# A nanobody against a peptidase M20 dimerisation domain-containing protein

The binder covers a patch of helices and loops, with acidic, polar and hydrophobic side chains, on a peptidase M20 dimerisation domain-containing protein from Homalodisca liturata. All structures and outcomes here are computed rather than measured.

Target, possibly one domain of the protein: MASILSHAPRNPEVPIVAVENFLVELSPDKWYDVGAIVLSDIVRGLTLESFTQMTPVPSAIVAMAQEETPADYLTSAQGFKIPIGSLMASNLHVHPSEWHQAMTGVSRREMILLAARSLVNIYKNSLL

Starting nanobody: EVQLVESGGGLVQAGGSLRLSCVASGIDHDLDYAAWYRQPPGNERDWVATILRKTITYADSVKGRFTVSRDNAKNTLYLQMNSLEPEDTATYYCWDMREEIWGQGTLVTVSS

Structure prediction before any mutation:
């Protein structure tokens, strides 16, 4: 979030939207990739989120990424040194941008569009 | 400023051989998690081979004909292509998984 805000003069009357993916372990050895879409409206003091559907990530892929990532790197909240998407794409034999589609039949673009549509309505309701 | 530059492409007769190079600059790591892809004319970019540290895997269509190797001292990934077929005609790209970057590609044309 902070790095997205660094490069241009901001019009504070316009909300800022950012997208970021992360892994979550919902139960032992059950890992999922999730996209968060975050809206920050500084003028109104609002921070709102919507999330994509989850995409399962095999535990073997997570283990590989963890093996290549020192423990102190993970605790710094920087994520894995090798992006999960690259490992997934290699495992599925697809282009790096297509692994969500390959796993679920739904593209990352479609997942993000649905979550963004949700966020628009959440934002409208917060203004009531 | 990380950059990958592929080279070694060209025109070759069916049954011939080429060795592609992918030289990395501006990276602070080895090319130990990387892949080769290729894009045939008018088609999507297809997976060719992957190196994950010590493990190398190949697409079925290139197994036994293509070999991946690397030279860490030169920050270079290689693709040795033997017994080339017209279906191998494509622009070949390397991909670094750590930085998630592509090179600009090198064209391989295999004539029958």
């Amino acid at each position: 979030m902070a790095s997205i805000l660094s490069h241009a003069p901001r019009n504070p009357e316009v909300p800022i939207v950012a997208v970021e993916n992360f892994l979550v372990e919902l139960s032992p050895d059950k890992w999922y990739d999730v996209g968060a879409i975050v809206l920050s409206d500084i003028v109104r003091g609002l921070t709102l989120e919507s999330f994509t559907q989850m995409t399962p990530v095999p535990s073997a892929i997570v283990a590989m990424a963890q093996e290549e990532t020192p423990a102190d790197y993970l605790t710094s909240a920087q994520g894995f040194k090798i992006p999960i998407g690259s490992l997934m794409a290699s495992n599925l034999h697809v282009h790096p941008s297509e692994w969500h589609q390959a796993m679920t039949g739904v593209s990352r673009r479609e997942m993000i569009l649905l979550a963004a549509r949700s966020l628009v309505n959440i934002y409208k309701n917060s203004l009531l | 400023e990380v950059q990958l530059v592929e080279s070694g492409g060209g025109l070759v007769q069916a049954g011939g051989s080429l060795r592609l190079s992918c030289v990395a600059s501006g990276i602070d790591h080895d090319l130990d998690y990387a892949a080769w892809y290729r894009q045939p004319p008018g088609n999507e970019r297809d997976w060719v081979a992957t190196i994950l540290r010590k493990t190398i895997t190949y697409a079925d269509s290139v197994k036994g004909r293509f070999t991946v190797s690397r030279d860490n001292a030169k920050n270079t990934l290689y693709l040795q292509m033997n017994s080339l077929e017209p279906e191998d005609t494509a622009t070949y790209y390397c991909w670094d998984m750590r930085e998630e970057i592509w090179g600009q590609g090198t064209l391989v044309t295999v004539s029958s």

Numbering is sequential along each chain, with no antibody scheme. Changes are always in the binder, and each design is compared with the parent sequence, the best so far.

## The CDR loops around target E68

Problem. Binder T50 hydrogen-bonds to target S90, L52 rests against M64, and R98 pairs with E68 and touches I82. What happens to binding in T50K+L52G+R98Y?

Solution. It likely drops sharply. The binder cannot be placed reliably, and any of the changes could be responsible.

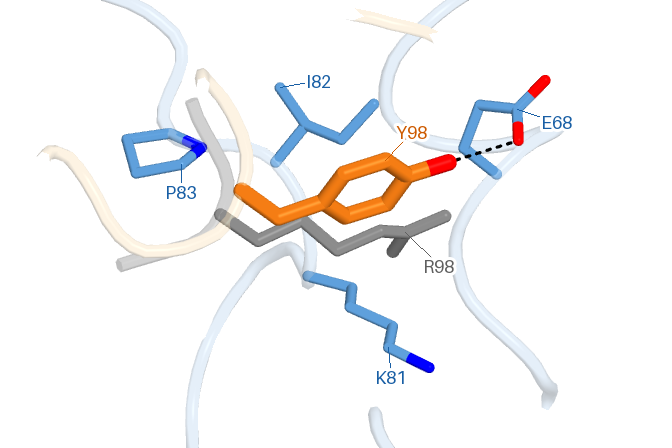
R98Y near target E68, K81, I82 and P83, with the old side chain gray, the new one orange and the target blue. Each close-up shows one of several predicted models, with close polar atoms joined by dashes; the discussion ignores those that don't recur across predictions.

Problem. Binder T55, I56 and T57 in CDR2 make no lasting target contact. Does T55N+I56T+T57N weaken or strengthen the grip?

Solution. Neither: the predicted grip is essentially unchanged. N57 only grazes target H93, so this stretch probably contributes little.

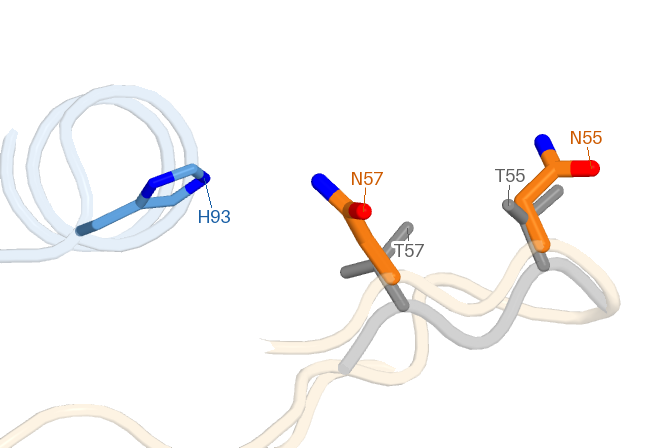
T57N and T55N with target H93.

Problem. Binder Y33 hydrogen-bonds to target E68 and lies against I82 and L87, while R98 pairs with E68. True or false: Y33V+R98W would outperform the parent.

Solution. False, it is predicted to underperform badly, with no dependable placement. Removing the tyrosine hydroxyl and the arginine charge together may leave E68 poorly satisfied.

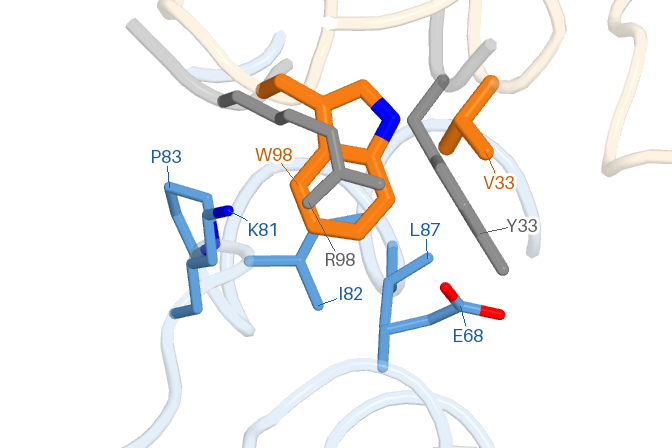
R98W and Y33V with target E68, K81, I82, P83 and L87.

Problem. Binder R98, in CDR3, forms a salt bridge with target E68 and touches I82. If R98I alone were made, would binding suffer?

Solution. No, predicted binding improves, and R98I enters the parent. I98 leans on target K81. Binder M97 gains contact with L87 as Y33 loses it, and binder D32 no longer sits near the like-charged E68. Nonpolar packing and reduced repulsion may offset the lost salt bridge here.

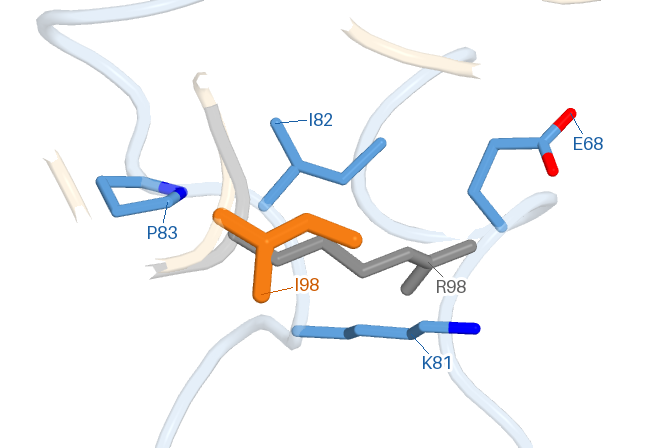
R98I with target E68, K81, I82 and P83.

## Facing target P96 and S90

Problem. Binder L52 touches target M64 and L87, and W95 in CDR3 lies against P96. What happens to binding in L52G+W95F?

Solution. It likely stays put, so the parent stands. G52 loses its contacts, but F95 still meets P96, suggesting that a smaller aromatic ring can serve.

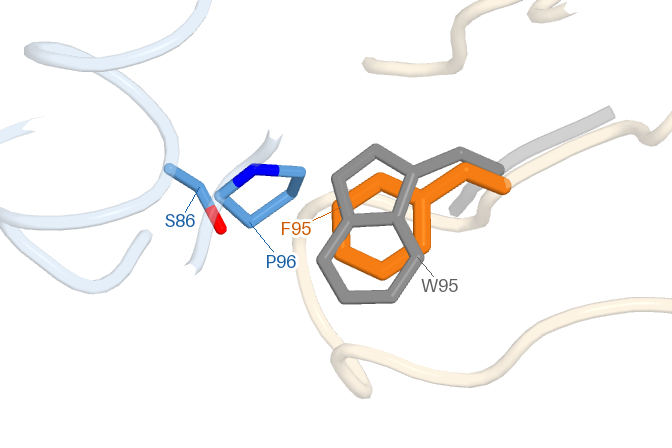
W95F with target S86 and P96.

Problem. Binder W95 presents its ring to target P96. Does W95Q weaken or strengthen the grip?

Solution. It greatly weakens the predicted grip. Q95 only brushes target S86 and P96, and binder M97 loses L87, although T50 gains packing against S90. A flexible amide probably cannot replace the flat aromatic face that suits proline.

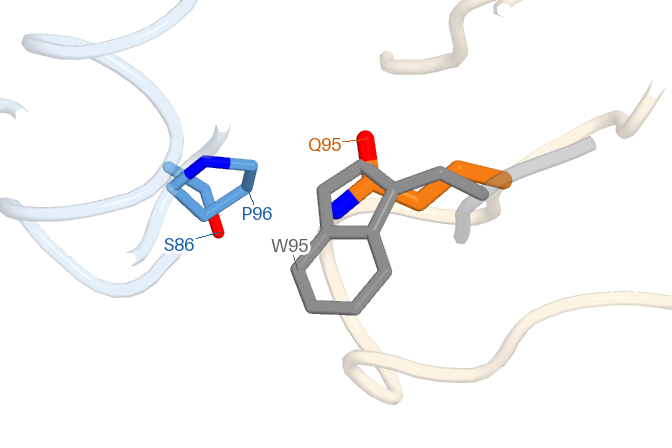
W95Q with target S86 and P96.

Problem. Binder T50 hydrogen-bonds to target S90, and W95 covers P96. True or false: T50Q+W95Y would outperform the parent.

Solution. True, it is predicted to outperform it, and both changes carry forward. Q50 hydrogen-bonds to the backbone and side chain of target S90. Y95 keeps P96 and hydrogen-bonds to S86, though binder M97 loses L87. Glutamine's reach and tyrosine's hydroxyl may both help.

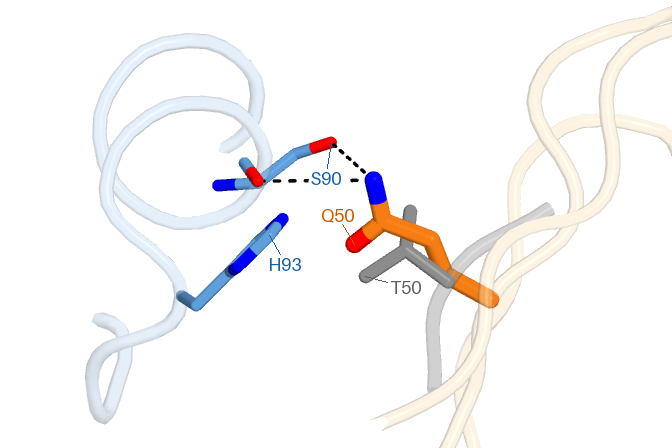
T50Q with target S90 and H93.

## From target E68 across to S90

Problem. Binder Y33 hydrogen-bonds to target E68 and touches I82, R53 pairs with E68, and I98 meets K81. If Y33N+R53Y+I98H were made, would binding suffer?

Solution. Yes, predicted binding suffers heavily. N33 keeps only I82, Y53 lies against M64, E68 and I82, and H98 hydrogen-bonds to the K81 backbone. These contacts apparently cannot replace the lost polar bonds to E68.

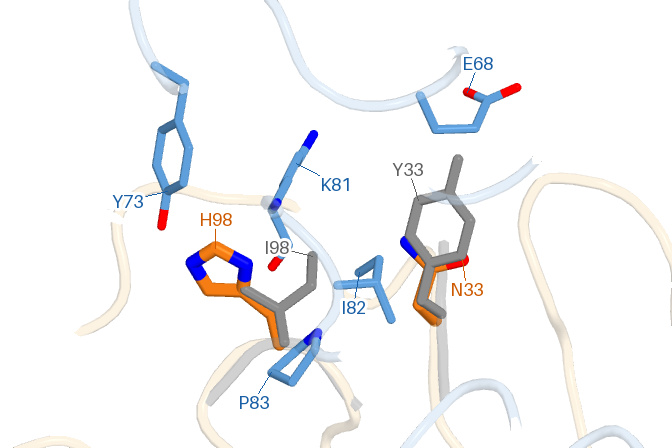
I98H and Y33N with target E68, K81, I82 and P83.

Problem. Binder Y33 bonds to target E68, Y95 bridges S86 and P96, and E100 touches P83. What happens to binding in Y33W+Y95I+E100Y?

Solution. It likely falls steeply, and no trustworthy arrangement emerges. Losing the hydroxyl at 33 or the ring at 95 could explain this, but neither is isolated.

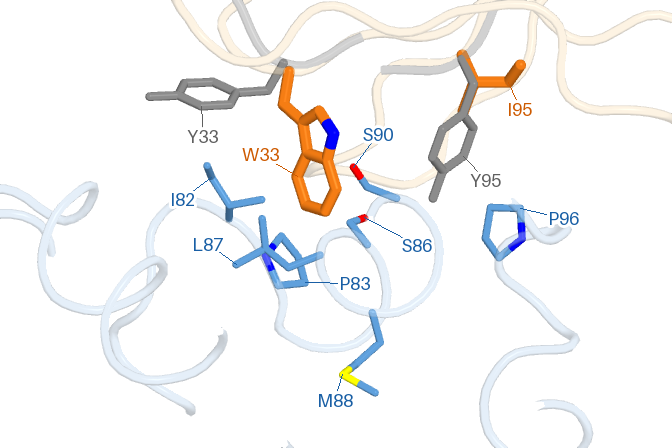
Y33W and Y95I laid onto the parent's pose, with target I82, S86, L87 and P96.

Problem. Binder Q50 bonds to target S90, I98 meets K81, and M97 lies against S86 and S90, its backbone hydrogen-bonded to S86. Does Q50T+M97W+I98D weaken or strengthen the grip?

Solution. It weakens the predicted grip severely, leaving the binder's position uncertain. Tryptophan may crowd the helix bearing S86, though the other changes could also matter.

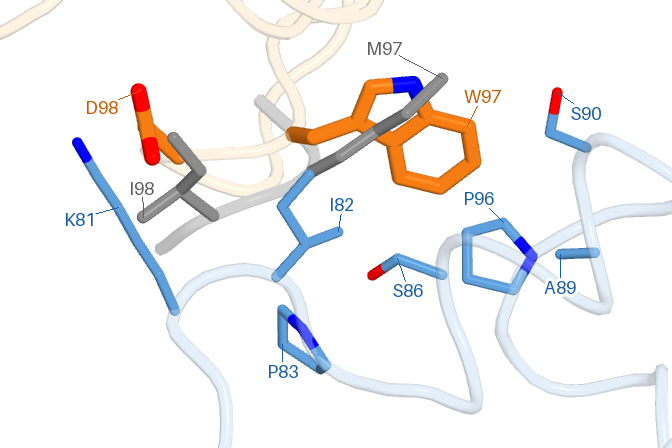
M97W and I98D with target K81, I82, S86 and S90.

Problem. Binder Q50 bonds to target S90, R53 pairs with E68, and I98 touches K81. True or false: Q50R+R53I+I98L would outperform the parent.

Solution. False, it is expected to fall far short, with no credible complex. Isoleucine cannot keep the E68 salt bridge, and arginine may be too long beside S90.

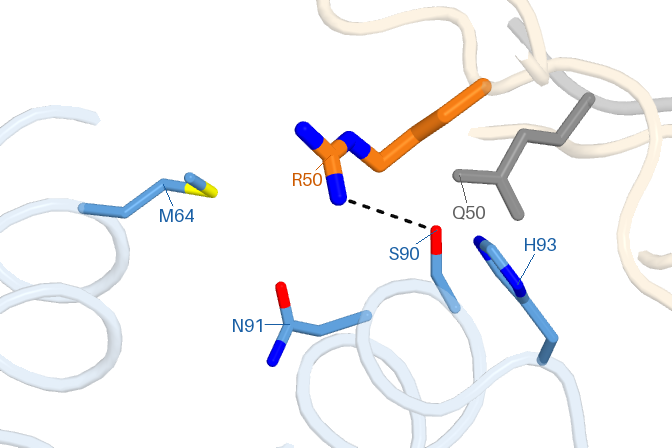
Q50R with target M64, S90, N91 and H93.

## CDR3 between target K81 and P96

Problem. Binder Y95 hydrogen-bonds to target S86 and covers P96, while I98 rests on K81. If Y95W+I98D were made, would binding suffer?

Solution. Yes, modelled binding suffers greatly, even though W95 keeps P96 and D98 forms a salt bridge with K81 and touches I82. The S86 bond is gone, and an extra acid may be unwelcome near target E68. The contacts do not settle the cause.

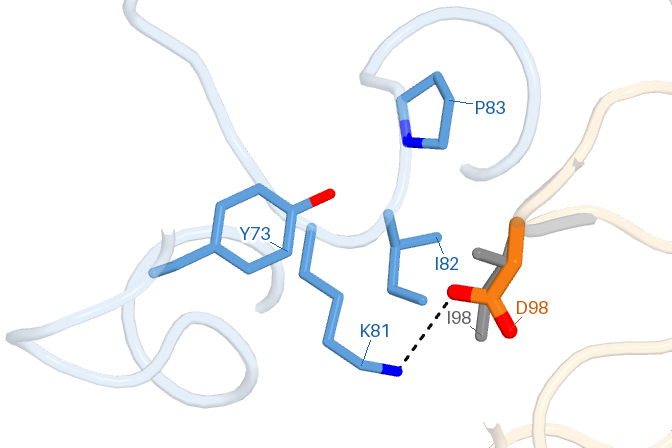
I98D with target Y73, K81, I82 and P83.

Problem. Binder Y95 again contacts target S86 and P96, and I98 contacts K81. What happens to binding in Y95K+I98L?

Solution. It likely goes down a long way, and the binder finds no clear seat. Losing the ring at 95 is a plausible cause, as with W95Q, but leucine is untested alone.

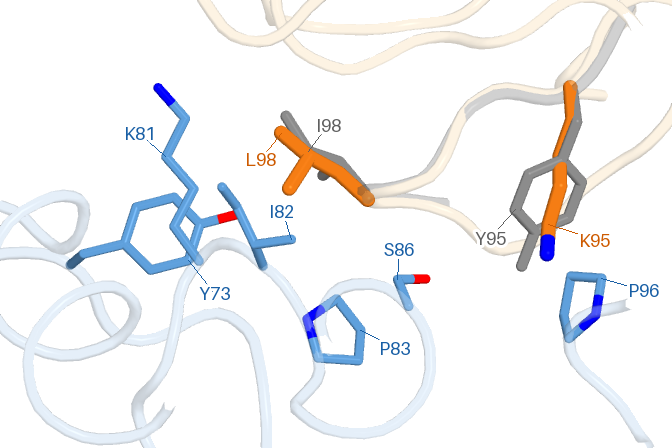
I98L and Y95K laid onto the parent's pose, with target K81, I82, S86 and P96.

Problem. Binder Y95 covers target P96, M97 lies along S86 and S90, and I98 meets K81. Does Y95A+M97V+I98L weaken or strengthen the grip?

Solution. It markedly weakens the predicted grip, and the placement is unreliable. Shortening both 95 and 97 probably leaves a hollow against the target.

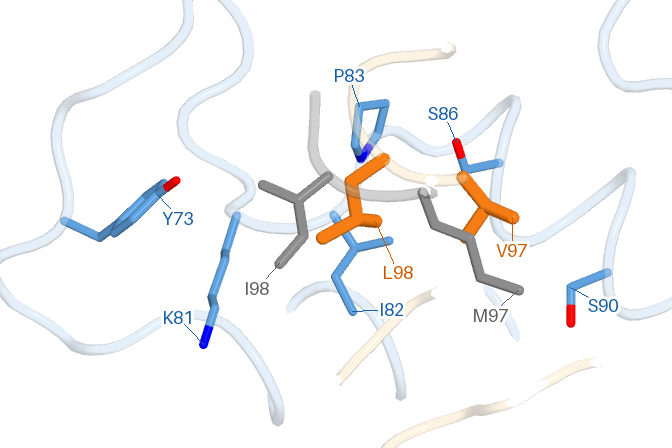
I98L and M97V laid onto the parent's pose, with target K81, I82, S86 and S90.

## Around target M64, P83 and H93

Problem. Binder L52 touches target M64, I98 touches K81, and E100 touches P83. True or false: L52V+I98R+E100D would outperform the parent.

Solution. True, it is predicted to do better and becomes the parent. V52 keeps M64, R98 regains the E68 salt bridge, and D100 only skims P83. Binder Y33 gains M64 and L87, while Y95 trades its S86 hydrogen bond for packing. Since removing R98 helped earlier, its value probably depends on the surrounding residues.

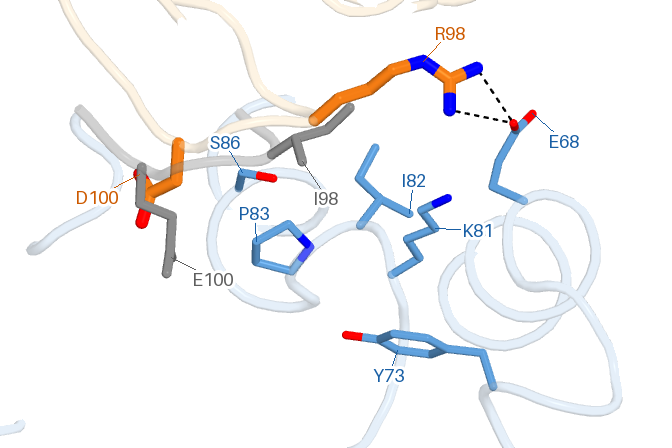
I98R and E100D with target E68, K81, I82, P83 and S86.

Problem. Binder Q50 bonds to target S90, V52 touches M64, and T57 grazes H93. If Q50T+V52L+T57N were made, would binding suffer?

Solution. Yes, predicted binding suffers badly, with no convincing placement. Losing glutamine's bonds to S90 may contribute, but all these residues appear in workable earlier designs, so the size of the drop is unexplained.

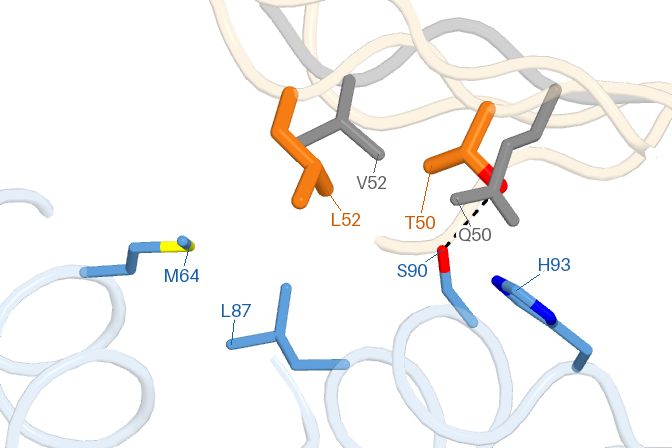
Q50T and V52L with target M64, L87, S90 and H93.

## What this target wants

The best design carries T50Q+L52V+W95Y+E100D, with R98 restored, and is predicted to bind far better than the start.

Its sequence: EVQLVESGGGLVQAGGSLRLSCVASGIDHDLDYAAWYRQPPGNERDWVAQIVRKTITYADSVKGRFTVSRDNAKNTLYLQMNSLEPEDTATYYCYDMREDIWGQGTLVTVSS

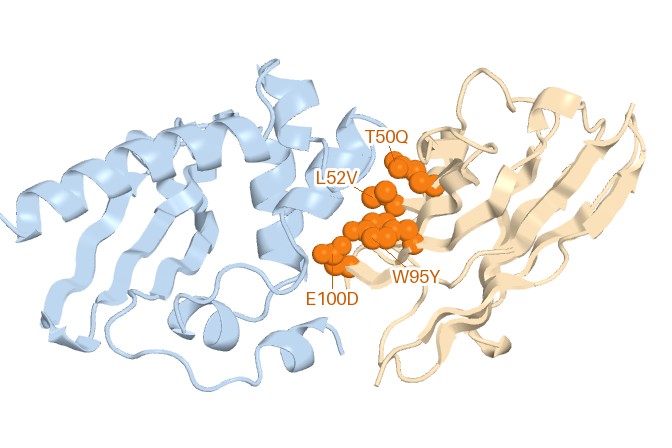
The final complex, with the target pale blue, the binder pale orange and the changed side chains as orange spheres.

The predictions favor polar partners for the target's acidic patch: binder Y33 hydrogen-bonded to E68, and R53 paired with E67 and E68. Position 98 can hold arginine reaching E68 or isoleucine against K81, depending on context.

They also favor an aromatic ring at binder 95 against target P96, glutamine at 50 for S90, and methionine at 97 along S86 and S90. Valine at 52 suffices for M64. Binder framework residues Y37, R45, W47 and W102, never varied, cover the target loop from H93 to P96.

The predictions argue against removing the ring at 95. More tentatively, because these changes come in groups, they disfavor stripping E68 of polar partners, aspartate or leucine at 98, basic residues at 50, and replacing M97.